# Mutating a nanobody against the sporulation protein YqfC

Target, YqfC from Halobacillus: MSKWQNQLRNWVSQYFDLPADVMLDLPRITTIGSIHAYIENCTGLLHFSDHEIRISHRRGELSIKGKDLRIKMMLKEELLLEGKLLSIDFIDESKGGGD

Starting nanobody: DVQLVESGGGLVQAGGSLRVSCAASGRTSSLDNMGWFRQAPGKEREFVAAINWESGITYYADSVKGRFTISRDSAKNTVYLQMNSLKPEDTAVYYCAARDGDIGMVIVVRGLFHYWGQGTQVTVSS

Computed backbone of the complex, before any changes:
């Protein structure tokens, strides 16, 4: 990751005057091409297969679809995925309409 | 190095309630998730409920949401599954599972759990 990318990440938090807890509520997804995805602020790992990974975050769920997907690393609230990434879908951001 | 012992299973009529418990012993300080899976005859073991130890975040299978509640007693290294409004379809062996690690996420994926109990039978008669 370049120094500029690291500086941009830091400046987004400070430059837009966002509280730290708002930044922790939002999922952050960083991709390197269609090969790696680094996902931050995860609350749950709901499904994992070689073609779909679903995670929860504080505001809903993400579905990441692809081929030969694997979890390279799991940390406190973070996942590093690799494989051939095909789509990233944000799911179920409304809690009022269902289970 | 970690042992899980389930208790509280039994026979109950449809509509009834039952609480099963799982006591963890041994090297329990490194556990990050505990949960319940169940297996009916001729079916694969399926996820029921889980709780992350540090964050307290819970997750439930759709088939049990609103009827089952997972909870913990950290002083006793014990998790409970309160099962209300039981249906014959809930008949299964209920397995306690635990995961060794330091993840703050709730884990629902069966293959990521390292320790398993021997199970406790829950039978719901119609």
């Amino acid at each position: 990751m370049s120094k500029w990318q690291n500086q941009l990440r830091n400046w987004v938090s400070q430059y837009f005057d966002l509280p730290a807890d708002v930044m922790l509520d939002l999922p952050r997804i960083t991709t390197i091409g269609s090969i790696h995805a680094y996902i931050e602020n995860c609350t749950g790992l709901l499904h994992f297969s070689d073609h779909e990974i679903r995670i929860s975050h504080r505001r809903g769920e993400l579905s990441i679809k692809g081929k030969d997907l694997r979890i390279k690393m799991m940390l406190k609230e973070e996942l590093l995925l690799e494989g051939k990434l095909l789509s990233i879908d944000f799911i179920d951001e409304s809690k009022g309409g269902g289970d | 190095d970690v042992q899980l012992v389930e208790s509280g299973g039994g026979l109950v009529q449809a509509g009834g309630s039952l609480r099963v418990s799982c006591a963890a012993s041994g090297r329990t300080s490194s556990l990050d998730n505990m949960g319940w899976f169940r297996q009916a005859p001729g079916k694969e073991r399926e996820f029921v409920a889980a709780i992350n130890w540090e964050s307290g975040i819970t997750y439930y299978a759709d088939s049990v949401k609103g009827r089952f509640t997972i909870s913990r007693d950290s002083a006793k290294n014990t998790v409970y599954l309160q099962m209300n409004s039981l249906k014959p379809e809930d008949t299964a062996v209920y397995y306690c599972a635990a995961r060794d690690g330091d993840i703050g996420m709730v884990i629902v994926v069966r293959g990521l759990f390292h320790y398993w109990g021997q199970g406790t039978q829950v039978t719901v008669s119609s």

The site centered on the target's strand from T43 to F48 and its nearby stretch from M74 to L79. The binder's CDR3 lay along that strand, with V106 and V108 hydrogen-bonded to it backbone to backbone, while CDR2 reached target T43, L46 and K76. Both chains are numbered sequentially, without an antibody numbering scheme.

All structures and binding effects here were computed, not measured. Each round mutated the baseline, the best design so far, and mutated positions always belong to the binder.

## Round 1: R to W at position 99

Carrying R to W at position 99 in CDR3, the binder was predicted to be greatly impaired. R99 had only grazed target M74, and the variant could not be placed reliably. The bulky ring may have disturbed the loop's base. The baseline stood.

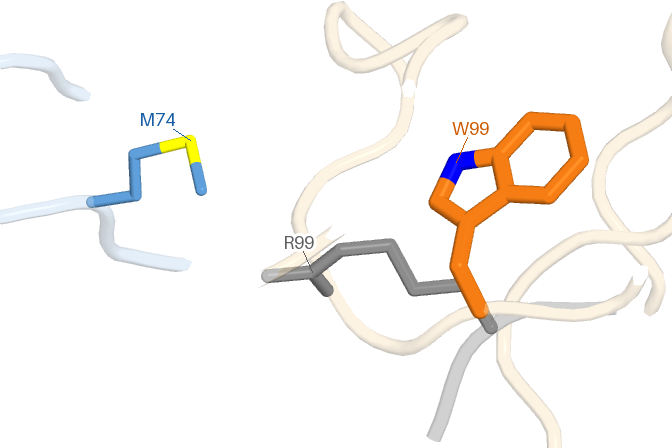
R to W at position 99, overlaid on the earlier pose near target M74, with the old side chain gray, the new one orange and target residues blue. Dashes in these pictures mark polar contacts in a single prediction; a bond that most other predictions lack is treated as absent in the text.

## Round 2: E to Y at position 54, V to H at position 106

When E to Y at position 54 and V to H at position 106 were modeled, the complex was greatly destabilized. E54 in CDR2 had formed a salt bridge with target K76, and V106 had paired with the backbone of target T43 and L45. No reliable pose remained, and either lost charge or disturbed pairing could have been responsible. Both were discarded.

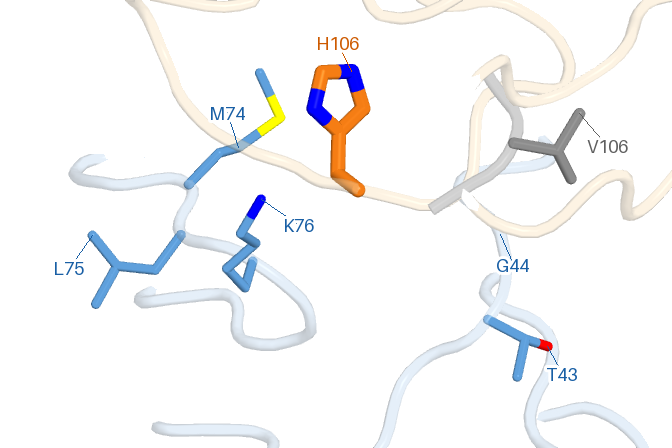
V to H at position 106, overlaid on the earlier pose beside target T43, G44 and M74 to K76.

## Round 3: I to T at position 103

I to T at position 103 in CDR3 was evaluated, and the prediction was favorable. Isoleucine had rested against target M74 and L75. Threonine kept the M74 contact and made a backbone hydrogen bond with target E77, while binder G104 lost its bond to K76. A smaller, polar residue apparently suited this loop edge. The variant became the baseline.

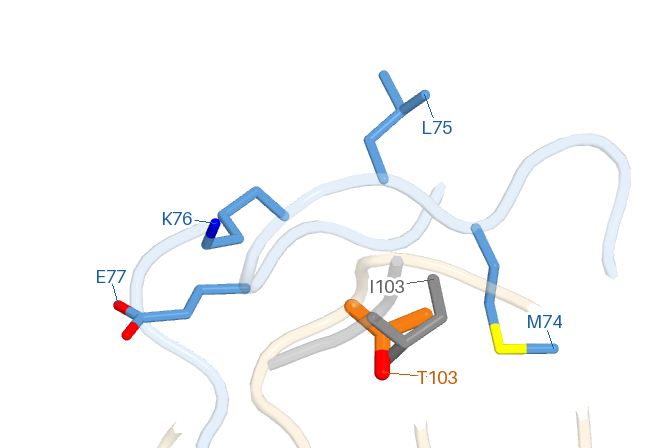
I to T at position 103, with target M74 to E77.

## Round 4: G to N at position 104

For the variant with G to N at position 104, predicted binding improved. Glycine had only brushed target T43 and K76, whereas asparagine lay against K76 and bonded to its backbone. Binder T103 exchanged its E77 bond for hydrogen bonds to the backbone of target L75 and K76, and I107 gained contact with target L45. The mutation seemed to seat CDR3 better and was kept.

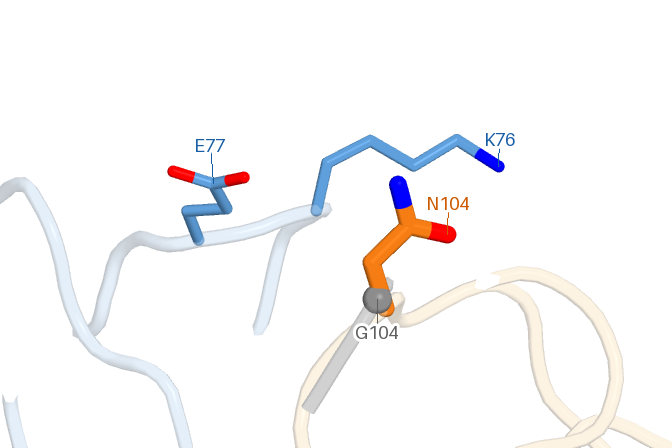
G to N at position 104, with target K76 and E77.

## Round 5: T to I at position 103

In silico, T to I at position 103 lowered affinity sharply. No dependable pose emerged, plausibly because isoleucine lacks a hydroxyl to bond with the backbone of target L75 and K76. The starting design had accommodated isoleucine beside G104, so its cost apparently depended on its neighbor. Threonine stayed.

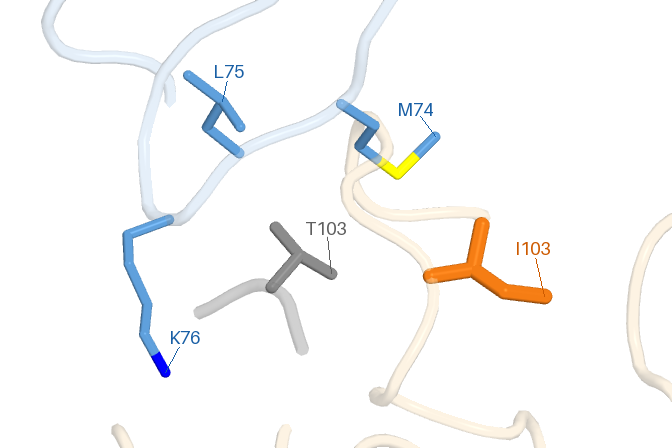
T to I at position 103, overlaid on the earlier pose near target M74, L75 and K76.

## Round 6: I to Y at position 107

The predicted effect of I to Y at position 107 was much weaker binding. Both side chains touched target L45 and M74, but with tyrosine, binder T103 lost its hydrogen bonds to L75 and K76, and M105 lost contact with M74. The larger ring probably displaced its CDR3 neighbors. It was rejected.

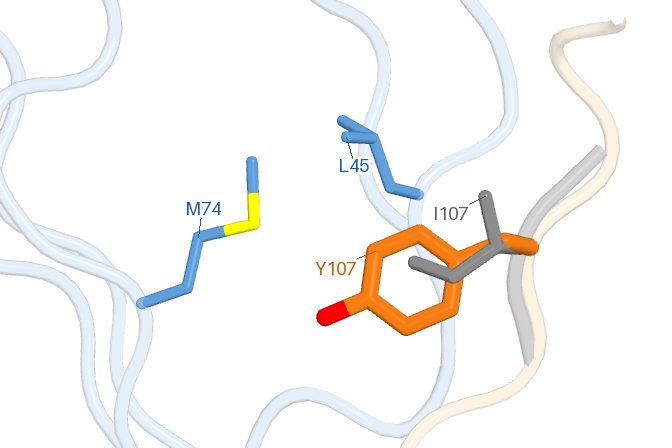
I to Y at position 107, with target L45 and M74.

## Round 7: R to Q at position 110, L to F at position 112

Carrying R to Q at position 110 and L to F at position 112, both in CDR3, the binder was predicted to bind better. Neither residue at 110 touched the target consistently. Leucine had just reached target L45 and M74, while phenylalanine covered a hydrophobic patch of L45, F48, I71 and M74. The ring was the likelier cause, though neither mutation was tested alone. Both entered the baseline.

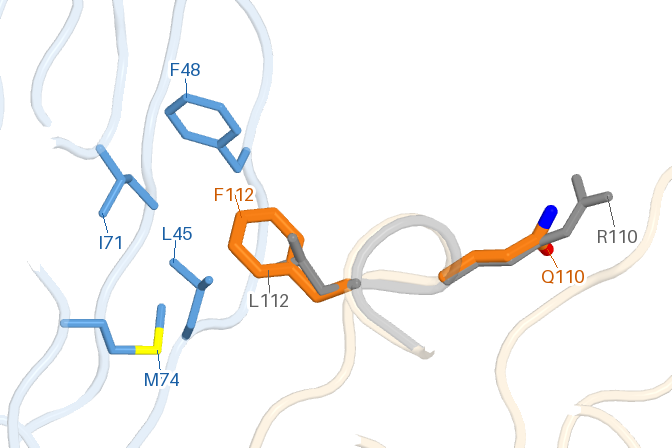
L to F at position 112 and R to Q at position 110, with target L45, F48, I71 and M74.

## Round 8: I to P at position 107, V to I at position 109

When I to P at position 107 and V to I at position 109 were modeled, the complex was severely destabilized. I107 had contacted target L45 and M74, and V109 target L45 and H47, but the variant's placement was uncertain. Proline fits strands poorly and may have broken the pairing, although the two mutations were not separated. Neither was kept.

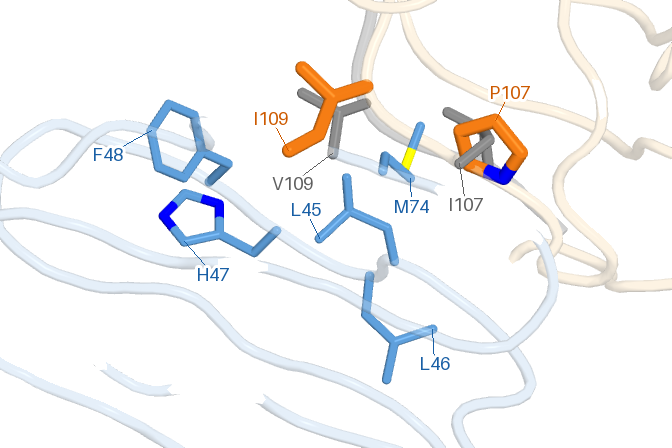
V to I at position 109 and I to P at position 107, with target L45 to F48 and M74.

## Round 9: T to D at position 103, V to L at position 108

T to D at position 103 with V to L at position 108 drew a strongly unfavorable prediction. No trustworthy pose was found. Aspartate cannot donate the hydrogen bonds that T103 probably offered the backbone of target L75 and K76. Leucine favors strands less than valine, which had paired with target L45 and touched L46. Either could have mattered, and both were dropped.

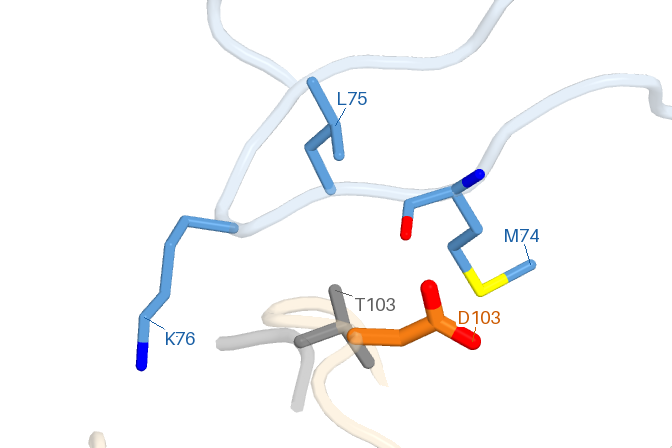
T to D at position 103, overlaid on the earlier pose near target M74, L75 and K76.

## Round 10: V to I at position 106, F to V at position 112

With V to I at position 106 and F to V at position 112, predicted binding deteriorated. I106 preserved the pairing with target T43 and L45, but V112 retained only L45 of the hydrophobic patch. Binder V109 gained target F48, while I57 lost T43. Poorer coverage of the patch was a plausible, unisolated cause. The baseline remained.

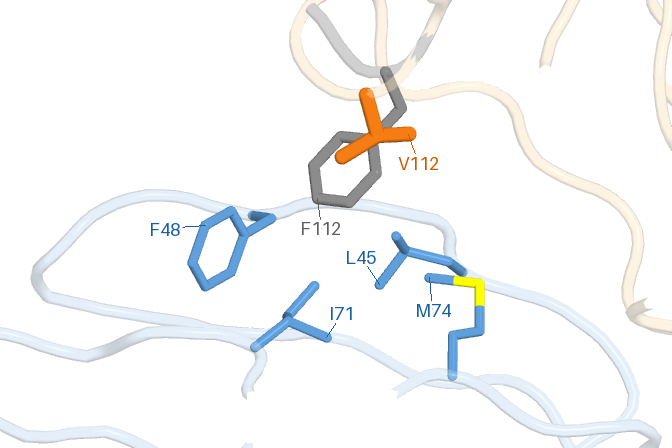
F to V at position 112, with target L45, F48, I71 and M74.

## Round 11: V to L at position 106

In silico, V to L at position 106 lowered affinity. The backbone bonds to target T43 and L45 survived, and binder M105 gained contact with target E77, so the contacts did not explain the loss. Valine's greater preference for strands might have contributed, and it was retained.

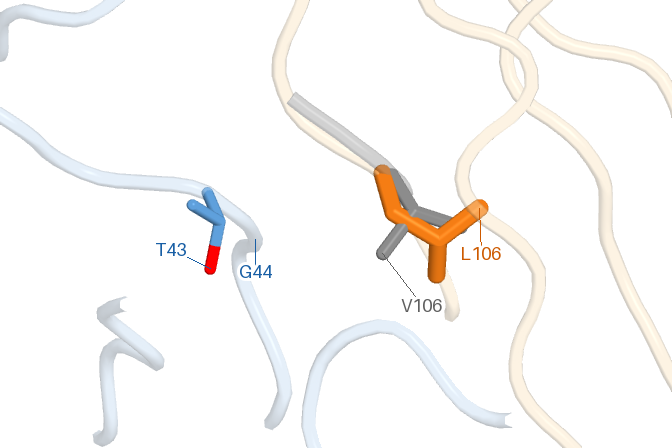
V to L at position 106, with target T43 and G44.

## Round 12: I to V at position 57, F to I at position 112

The expected effect of I to V at position 57 and F to I at position 112 was weaker binding. V57 in CDR2 loosened its contact with target T43, and I112 merely skimmed L45 and I71. Binder V109 gained target F48, but the salt bridge from E54 to K76 vanished. Both smaller side chains may have left gaps, and neither was adopted.

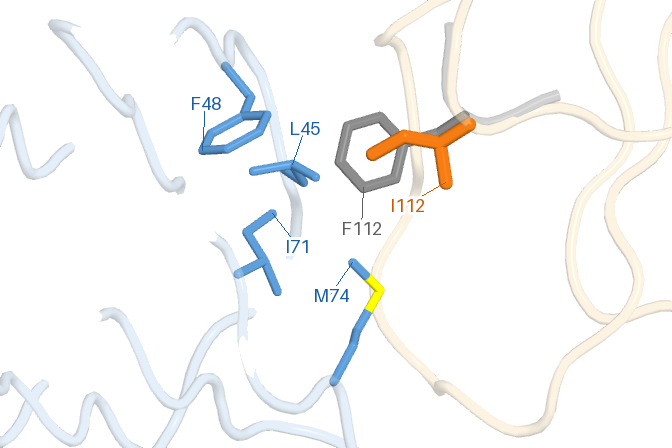
F to I at position 112, with target L45, F48, I71 and M74.

## Round 13: T to I at position 103, I to T at position 107

Carrying T to I at position 103 and I to T at position 107, the binder was predicted to be severely impaired. Its position could not be established. The swap removed the hydroxyl near target L75 and K76 and put one where I107 had met nonpolar L45 and M74. The first mutation had sufficed for a large loss in round 5, leaving the second's effect unknown. Both were rejected.

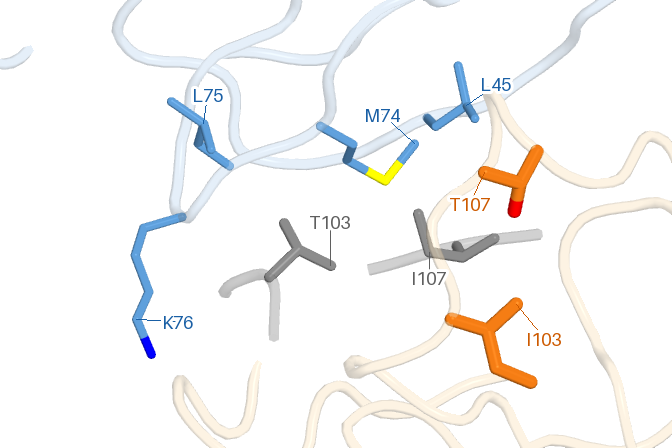
T to I at position 103 and I to T at position 107, overlaid on the earlier pose near target L45 and M74 to K76.

## Round 14: N to D at position 104, V to T at position 109

When N to D at position 104 and V to T at position 109 were modeled, the complex was destabilized. D104 kept asparagine's contacts and added a salt bridge to target K76, but sat near negatively charged E77, and binder E54 lost its own bridge to K76. T109 only grazed the strand where valine had fitted against target L45 and H47. Repulsion or looser packing could have outweighed the new bridge. The baseline held.

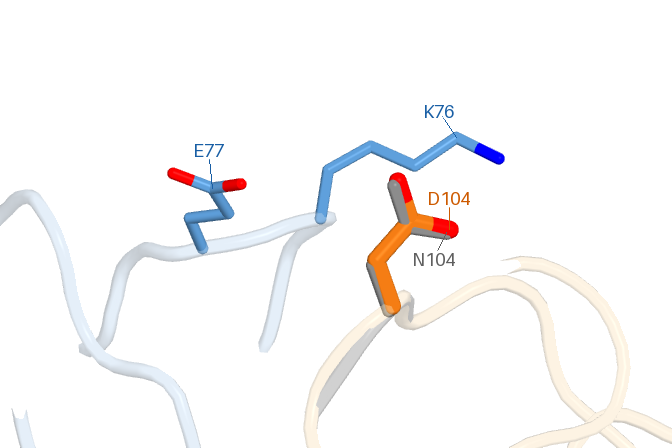
N to D at position 104, with target K76 and E77.

## Round 15: M to F at position 105, F to W at position 112

M to F at position 105 with F to W at position 112 was predicted to be strongly unfavorable. F105 kept methionine's contacts with target C42, T43, G44, M74 and L79 and added K76 and E77. However, W112 lost target L45, and binder T103 lost its hydrogen bonds to L75 and K76. One or both larger rings may have shifted CDR3, and the pair was discarded.

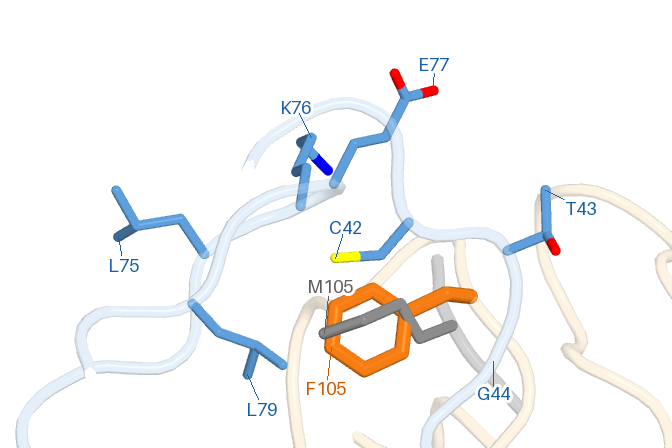
M to F at position 105, with target C42 to G44, L75 to E77 and L79.

## Round 16: R to E at position 99

For R to E at position 99, computed binding deteriorated. Glutamate lost arginine's faint contact with target M74. Binder T103 and N104 lost their hydrogen bonds to target L75 and K76, as T103 and M105 engaged E77 instead. Together with round 1, this suggested that R99 supported the loop's shape. Arginine stayed.

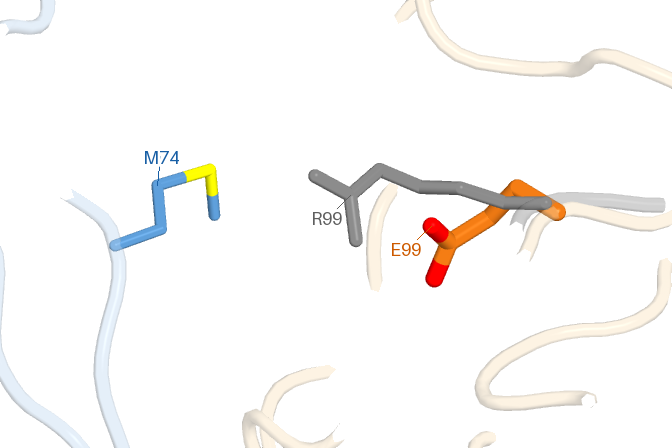
R to E at position 99, with target M74.

## Round 17: Y to K at position 59

In silico, Y to K at position 59 in CDR2 left affinity about the same. Lysine contacted target L46 as tyrosine had, presumably through its hydrocarbon stem. Binder E54 lost its salt bridge to target K76 without evident overall cost. The baseline was not replaced.

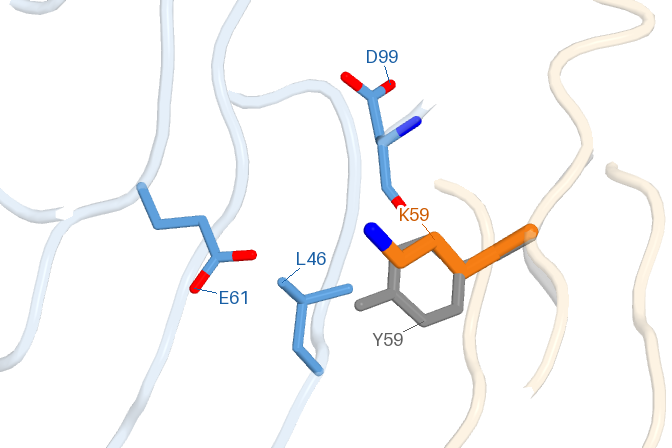
Y to K at position 59, with target L46, E61 and D99.

## Round 18: N to I at position 104

The predicted effect of N to I at position 104 was weaker binding. Isoleucine kept the backbone bond and contact with target K76, and both it and binder M105 touched E77. Binder D102, however, lost its salt bridge to K76. A branched hydrophobic residue probably suited this charged surface poorly, and asparagine remained.

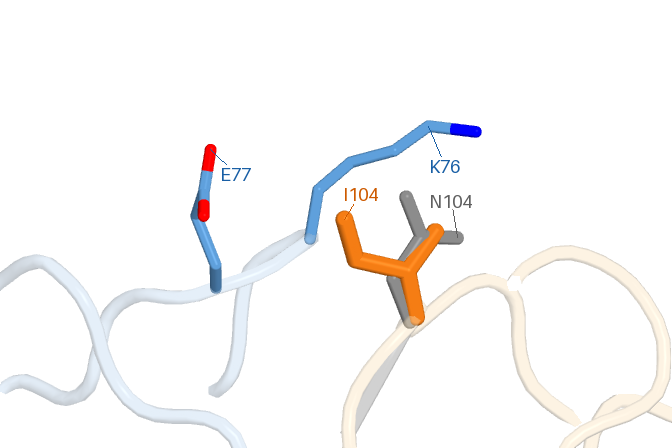
N to I at position 104, with target K76 and E77.

## The final design

The best design came from round 7 and carried T103, N104, Q110 and F112. It was predicted to bind far better than the starting nanobody, with a confidently modeled interface.

Final sequence: DVQLVESGGGLVQAGGSLRVSCAASGRTSSLDNMGWFRQAPGKEREFVAAINWESGITYYADSVKGRFTISRDSAKNTVYLQMNSLKPEDTAVYYCAARDGDTNMVIVVQGFFHYWGQGTQVTVSS

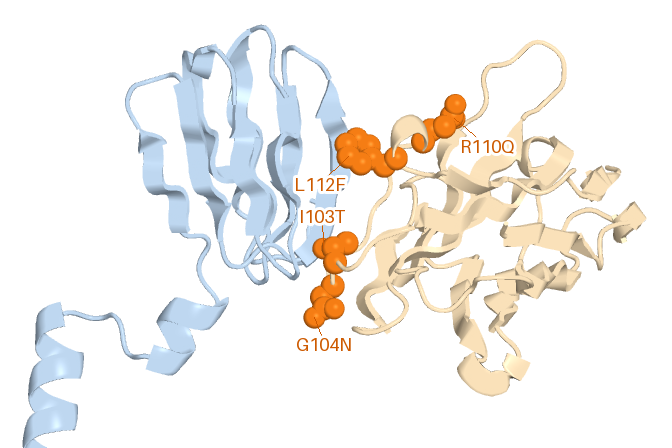
The final complex, with the target pale blue, the binder pale orange and side chains differing from the start as orange spheres.

## What this target wants from a binder

The predictions favored a CDR3 paired with the target's strand at T43 and L45 through valines at 106 and 108. Around them, flexible M105 and compact, nonpolar I107 and V109 supplied packing. The target patch of L45, F48, I71 and M74 was best covered by phenylalanine at 112, although every alternative was tested alongside another mutation.

At target L75 and K76, the predictions favored small, neutral, polar side chains: threonine at 103 and asparagine at 104. Binder D102 and E54 complemented the charge of K76, though the E54 bridge appeared dispensable. R99 was worth preserving despite little direct contact, whereas position 59 tolerated lysine.

The models argued against isoleucine at 103 beside N104, isoleucine at 104, leucine at 106 and tyrosine at 107. Paired mutations also cast doubt on proline in the strand, negative charge near target E77 and larger rings at 105 or 112. Added contacts did not ensure better predicted binding, especially when the hydrogen bonds from binder T103 were lost.